Target, NifZ from Magnetospirillum gryphiswaldense: MVEAEASELYGPPAFEPGEKVHSIREIRNDGTYPGLAMGEFLIHRGDVGYVKSVGTYLNRFYVYAIDFVDRGMLVGMRTHEIESLEQPQ

Starting nanobody (VHH, numbered sequentially): QVQLVESGGGLVQAGGSLRLSCAASGSVSRIESMGWYRQAPGKERELVAAINLIIGPTYYADSVKGRFTISRDNAKNTVYLQMNSLKPEDTAVYYCAAALIDEPDLYWGQGTQVTVSS

In silico complex, binder last:
Amino acid sequence: MVEAEASELYGPPAFEPGEKVHSIREIRNDGTYPGLAMGEFLIHRGDVGYVKSVGTYLNRFYVYAIDFVDRGMLVGMRTHEIESLEQPQ
Amino acid sequence: QVQLVESGGGLVQAGGSLRLSCAASGSVSRIESMGWYRQAPGKERELVAAINLIIGPTYYADSVKGRFTISRDNAKNTVYLQMNSLKPEDTAVYYCAAALIDEPDLYWGQGTQVTVSS
Repeated sequence: MVEAEASELYGPPAFEPGEKVHSIREIRNDGTYPGLAMGEFLIHRGDVGYVKSVGTYLNRFYVYAIDFVDRGMLVGMRTHEIESLEQPQ
Repeated sequence: QVQLVESGGGLVQAGGSLRLSCAASGSVSRIESMGWYRQAPGKERELVAAINLIIGPTYYADSVKGRFTISRDNAKNTVYLQMNSLKPEDTAVYYCAAALIDEPDLYWGQGTQVTVSS
């Protein structure tokens, strides 16, 4: 039996709309973004963006619509793929 | 409340393709997200792909990235799962699911069988 992945919705979102974030992952096009070649970078580590909105995938995971302004792209990111640039560490 | 009707399953040889459809009816304006789970015999149901219909982005399980594509037709309140390069391990009953705004429980379709022969 394969264990199901745990839901994130037992708590509030980690980031709020308008929050400045940066990517902590490199993301490549896996064929789902038209207009770019397979394997082309969508997002580089350190790219800066702003949370436009927060939603879910099937009430299981939070998804953050991140506006990566320098790339002109809106990319859905998971919690562990971004980090706040506004919160003290 | 919503009703979900799947179609497009069947038998296909490995390497082949199928397209599943899930038509939603009822309170469709309240749907935030739709997607596909699958369950093989003796295994737990697993999330395969999802789309957030309000925000727009898509999610794929690692096992299907690059092979499966979820898409939508808002005029028909329908989502599709295009399954390419099918493998025998993709054999399962595929279930459409929908999440409505402010509702914790998912709505489910009846399921459609996909069988991939070698």

All structures and binding effects here are model predictions, and experiments might show otherwise.

## Mutant 1

G35F with P104S was predicted to be severely damaging. In the starting design, the first template, G35 (CDR1) had grazed target L58 and P104 (CDR3) target N59. The mutant could not be placed reliably, perhaps because a phenyl ring needs room that glycine had left free.

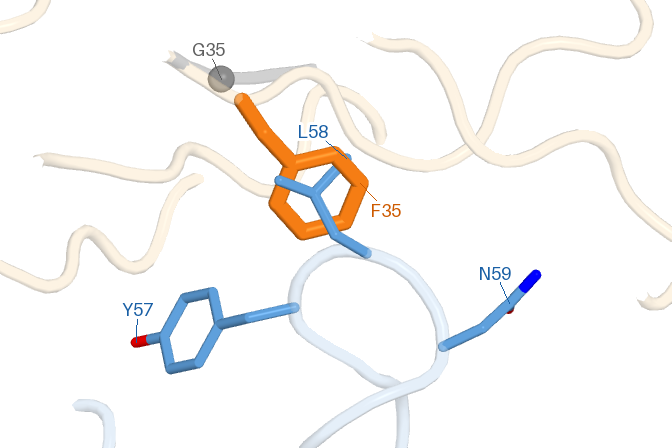
G35F overlaid on the template pose near target Y57, L58 and N59, with the old side chain gray, the new one orange and target residues blue. Dashes in these pictures mark polar contacts in a single prediction; the discussion ignores those that don't recur across predictions.

## Mutant 2

Y59A and L100Y greatly reduced predicted binding, and no dependable pose emerged. Y59 (CDR2) had packed against target Y57 and F61, whereas L100 (CDR3) had only brushed target N59. Removing a ring from that aromatic cluster seemed the likelier cause.

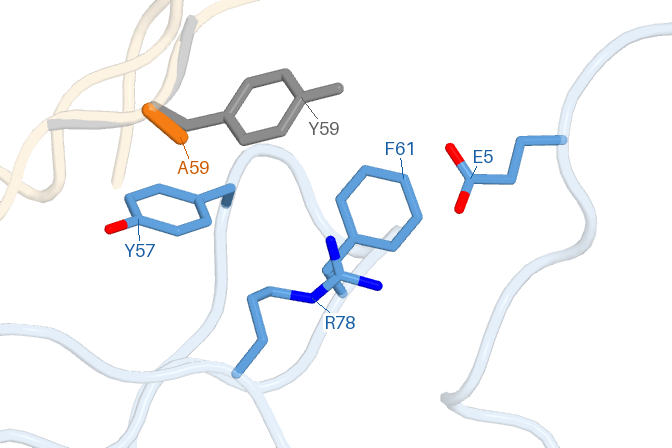
Y59A overlaid on the template pose, with target Y57, F61 and R78.

## Mutant 3

I55L, T58R and A99S together improved predicted binding, giving a new template. In CDR2, L55 kept isoleucine's contact with target A65 but not its packing on S53 and V63. Binder R58 retained the backbone hydrogen bond to target Y57 and added a bond to the backbone of target G31, a possible source of the gain. S99 (CDR3) packed on target L58 as alanine had.

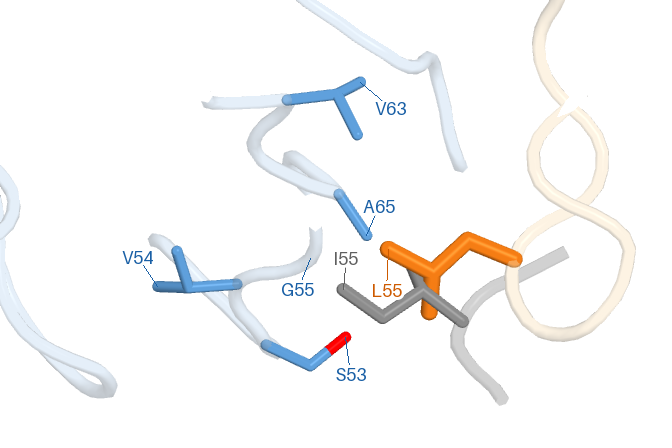
I55L beside target S53, V63 and A65.

## Mutant 4

The E32S, L55Y mutant was a much poorer predicted binder. E32 (CDR1) had hydrogen-bonded to the backbone of target T56, while the shorter serine found no lasting partner. Binder Y55 rested on target S53 instead of A65. Either the lost bond or the bulkier ring could have been responsible.

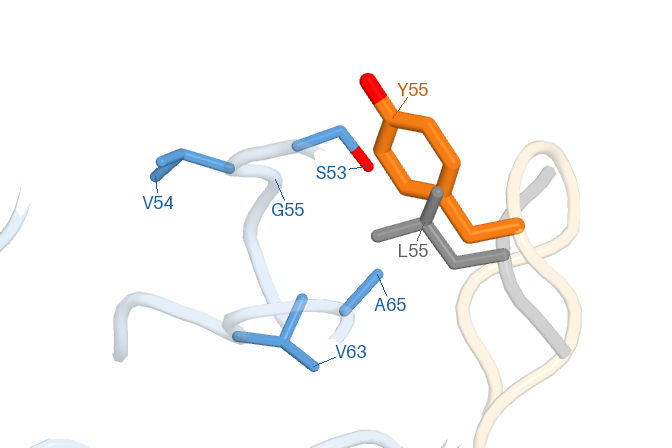
L55Y beside target S53, V63 and A65.

## Mutant 5

S33V plus Y59F was predicted to weaken binding sharply, leaving the pose uncertain. S33 (CDR1) had nestled against target Y57 and L58 and hydrogen-bonded to the latter's backbone. Valine has no hydroxyl for such a bond, and phenylalanine at binder 59 lacks tyrosine's, so either loss may have mattered.

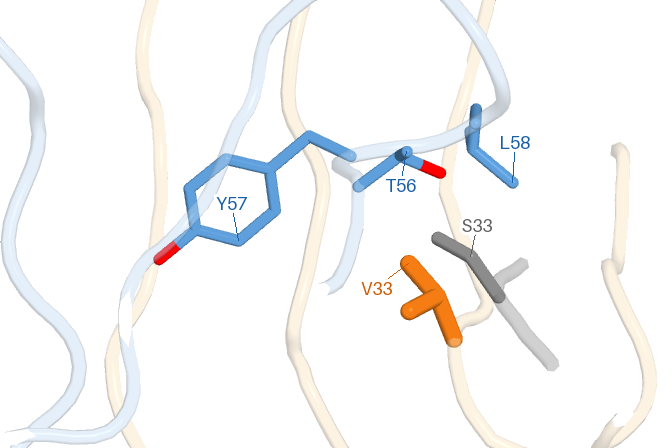
S33V with target T56, Y57 and L58.

## Mutant 6

With S33H and Y59S, predicted binding fell steeply and no credible complex formed. Histidine can hydrogen-bond but may be too large for serine's place beside target Y57 and L58. Serine at binder 59 supplied a hydroxyl without the ring that had met target Y57 and F61.

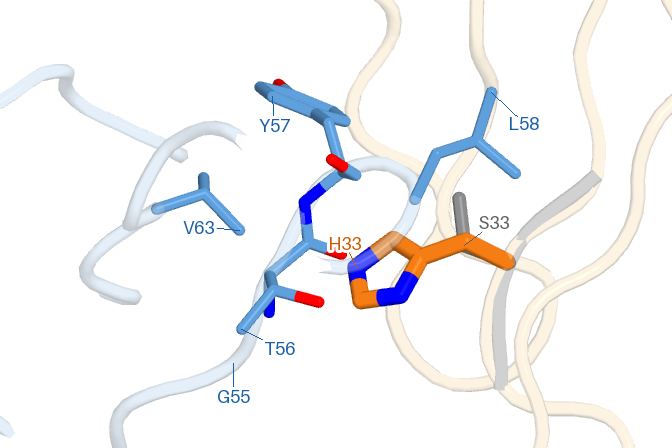
S33H overlaid on the template pose, with target T56, Y57 and L58.

## Mutant 7

R58T, S99A and I101K gave a poorer predicted binder. Binder T58 kept the backbone bond to target Y57 but lost arginine's bond to target G31. A99 still packed on target L58, and CDR3 position 101 had no steady contact either way. This suggested that the arginine was useful, although it was not tested alone.

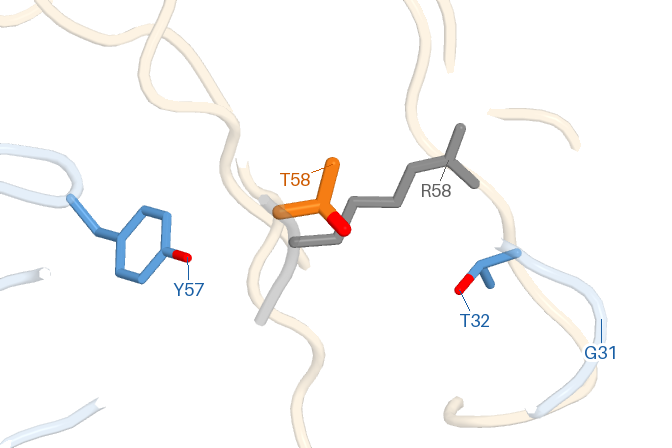
R58T with target G31, T32 and Y57.

## Mutant 8

A50S with Y59D was expected to be a far weaker binder, and its placement was unresolved. A50 (CDR2) had lain against target Y57 and L58, and binder Y59 against target Y57 and F61. Introducing a hydroxyl and a carboxylate probably suited this largely nonpolar patch poorly.

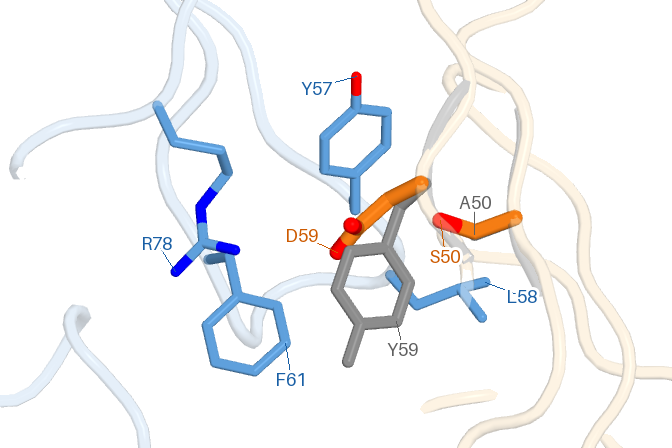
Y59D and A50S overlaid on the template pose, with target Y57, L58 and F61.

## Mutant 9

G35Y and R58Q were predicted to be highly damaging, with no trustworthy pose. Glutamine may not reach the target G31 backbone as arginine had. This was also the second mutant to fare badly with a ring at binder 35, consistent with little room near target L58.

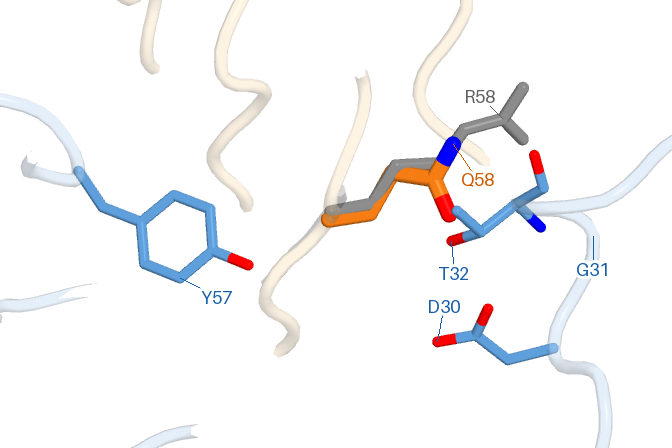
R58Q overlaid on the template pose, with target G31, T32 and Y57.

## Mutant 10

Predicted binding was greatly reduced by P57E, A98V and S99P, and the pose became indeterminate. Binder P57 (CDR2) had packed on target Y57, V63 and G76, a strand surface that seems ill-suited to a charge. In CDR3, A98 had skimmed target L58 and S99 had packed against it; valine and proline might have distorted that stretch.

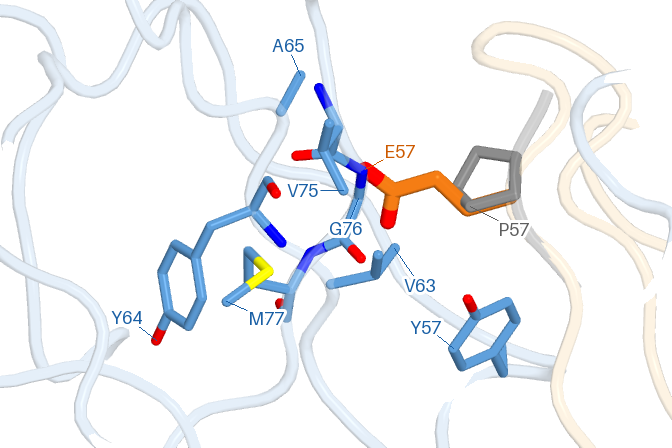
P57E overlaid on the template pose, with target Y57, V63 and G76.

## Mutant 11

The pair Y59K and D105S was predicted to weaken binding drastically. No reliable complex was obtained. D105 (CDR3) had been marginal to target N59, so suspicion fell on lysine, which replaced the ring against target Y57 and F61 with a flexible, charged chain.

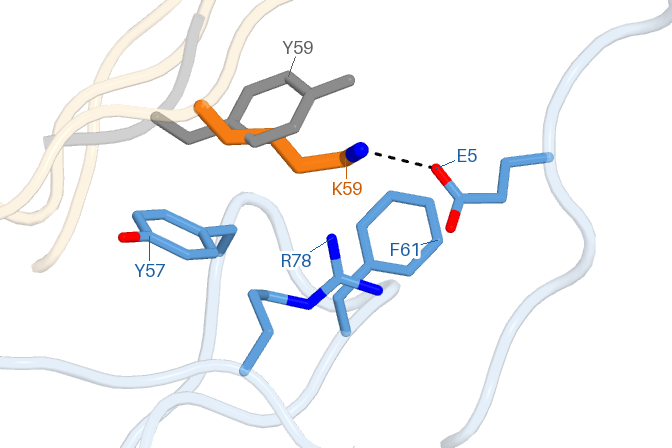
Y59K with target Y57, F61 and R78.

## Mutant 12

A50E plus Y59H made a much poorer predicted binder that lacked a convincing pose. Glutamate would put bulk and charge where alanine had met target Y57 and L58. Histidine kept a ring at binder 59, though a smaller, more polar one.

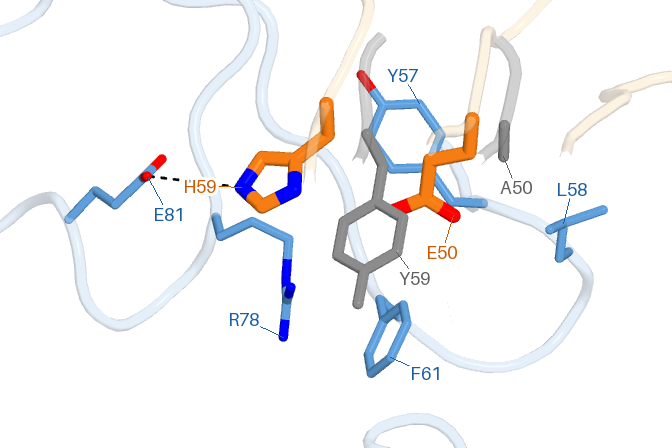
Y59H and A50E with target Y57, L58 and F61.

## Mutant 13

A50Q with Y59F also reduced predicted binding heavily and left the placement in doubt. Phenylalanine could in principle still pack on target Y57 and F61, while glutamine, though neutral, might crowd target L58. Every replacement of binder A50 had been larger and more polar, but each came with a Y59 mutation.

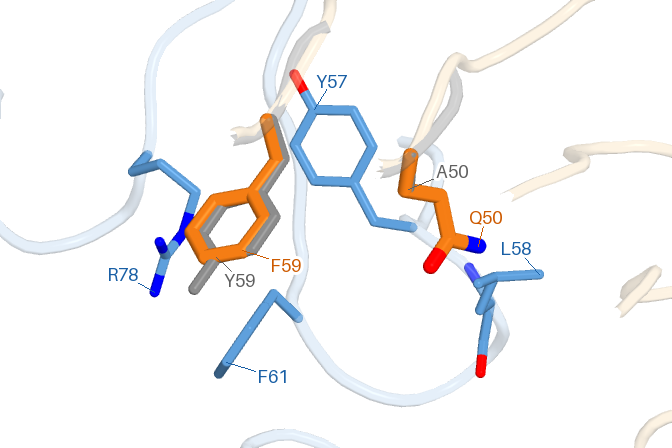
A50Q and Y59F overlaid on the template pose, with target Y57, L58 and F61.

## Mutant 14

S33F, A97Q and L106N were predicted to be very damaging, and no pose could be trusted. Binder S33 and the CDR3 residues A97 and L106 had all packed around target L58. The mutations plausibly spoiled that pocket by enlarging two small residues and making a leucine polar.

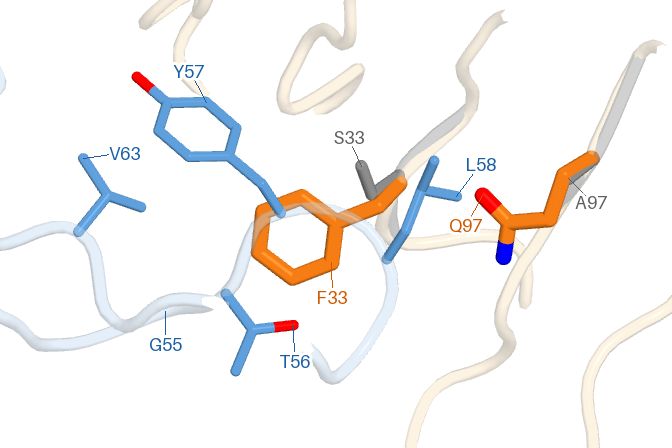
S33F and A97Q overlaid on the template pose, with target T56, Y57 and L58.

## Mutant 15

The M34I, Y59I, D105N mutant was expected to be a much weaker binder. Binder I59 still met target Y57 but exchanged F61 for V63 and R78. Binder S33 stopped packing on target L58, and binder P57 traded its packing on target Y57 and V63 for a backbone bond to Y57. Binder positions 34 (CDR1) and 105 stayed peripheral, suggesting that isoleucine at 59 had unsettled its neighbors.

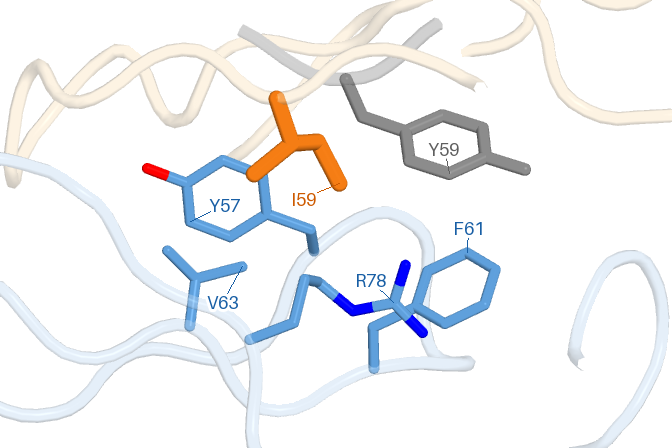
Y59I with target Y57, F61, V63 and R78.

## Mutant 16

S33N, G56L and Y59L strongly reduced predicted binding, with no well-defined pose. Asparagine is larger than the serine that had bonded to the target L58 backbone, and leucine offered no aromatic face to target Y57 and F61. G56 (CDR2), which had only skirted target T32, may have been needed for the loop's shape.

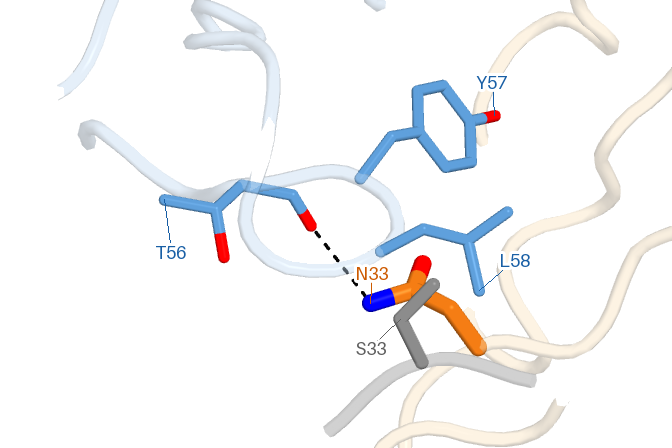
S33N with target T56, Y57 and L58.

## Mutant 17

P57F with S99A was predicted to strengthen binding and became the template. Binder F57 kept proline's contacts with target Y57, V63 and G76 and extended to A65, L74 and V75. Binder N52 ceased packing on target V63, and binder L55 on target A65. A99 met target L58 as serine had, so the ring's wider coverage of these nonpolar strands was the likelier benefit.

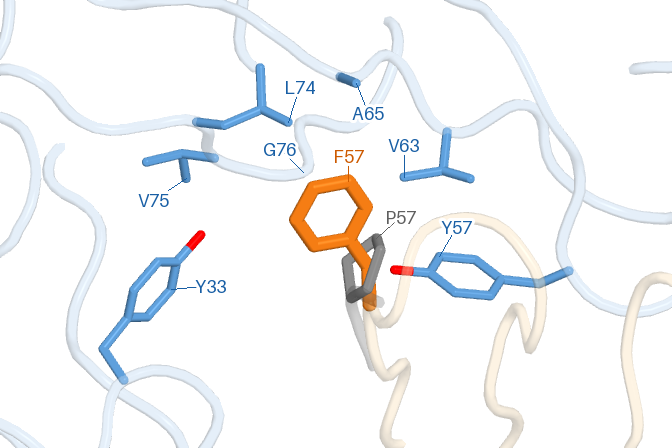
P57F with target Y57, V63, A65, L74, V75 and G76.

## Mutant 18

E32N, F57V and L106E produced a far poorer predicted binder, and the pose shifted. Binder V57 packed only on target V63 and G76, with a backbone bond to target Y57. Binder N32 bonded to target T56, and binder E106 lay against target L58 and R60.

Binder S33, L47 and Y59 lost their packing on target L58, R60 and F61, respectively. New contacts (binder Y59 with target R78, a Y60 hydrogen bond to target D30, and a K65 salt bridge to target E81) apparently could not compensate.

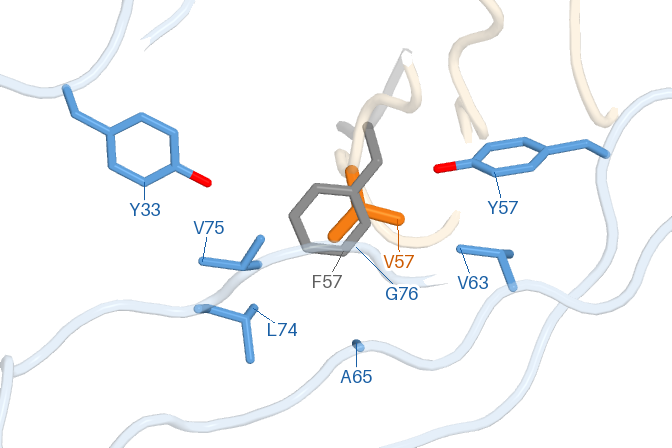
F57V with target Y57, V63, A65, L74, V75 and G76.

## Mutant 19

L55F and A99R were predicted to be severely damaging, and the mutant had no dependable pose. Binder L55 had lightly touched target S53, V54, G55 and V63, and binder A99 had packed on target L58. Arginine may have been too large and charged there, and a ring at 55 had also accompanied the decline in mutant 4.

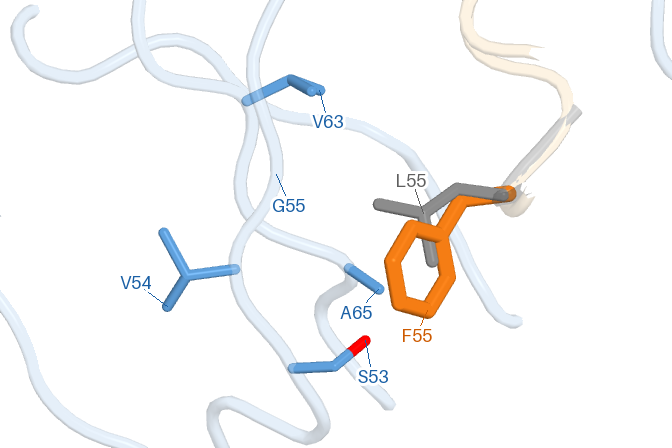
L55F overlaid on the template pose, with target S53, V54, G55 and V63.

## Best design

Mutant 17 was the best overall: QVQLVESGGGLVQAGGSLRLSCAASGSVSRIESMGWYRQAPGKERELVAAINLILGFRYYADSVKGRFTISRDNAKNTVYLQMNSLKPEDTAVYYCAAALIDEPDLYWGQGTQVTVSS

It carried I55L, P57F and T58R, all in CDR2, with position 99 back to alanine. It was a far better predicted binder than the starting design, and its interface was modelled with confidence.

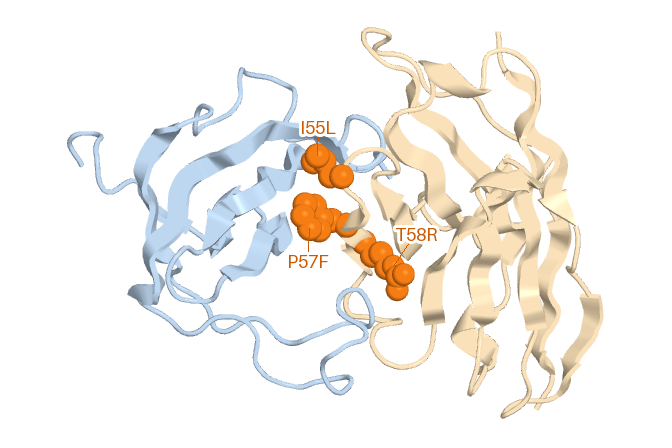
The final complex, with the target pale blue, the binder pale orange and side chains differing from the start as orange spheres.

## What the predictions favor

Mutations always came in groups, so these preferences are inferences. The interface centered on target Y57 and L58. Around L58, the predictions favored small binder residues (S33, G35, A50, A97, and alanine or serine at 99), enclosed by L106 and framework Y37. Against target Y57 and F61 they favored binder Y59, with framework L47 also on F61. The target strands bearing V63, A65 and L74 to G76 suited a broad hydrophobic ring at binder 57.

Hydrogen bonds framed this core: binder E32 and N52 to the target T56 backbone, S33 to the target L58 backbone, and the backbones of E103 and P104 to target N59. Arginine appeared preferable at binder 58, although only its backbone bond to target Y57 persisted in the final model.

The predictions argued against bulk or charge around target L58, rings at binder 55, valine or glutamate at binder 57, and replacing binder S33 or Y59, since every mutant that did so was expected to bind far more weakly.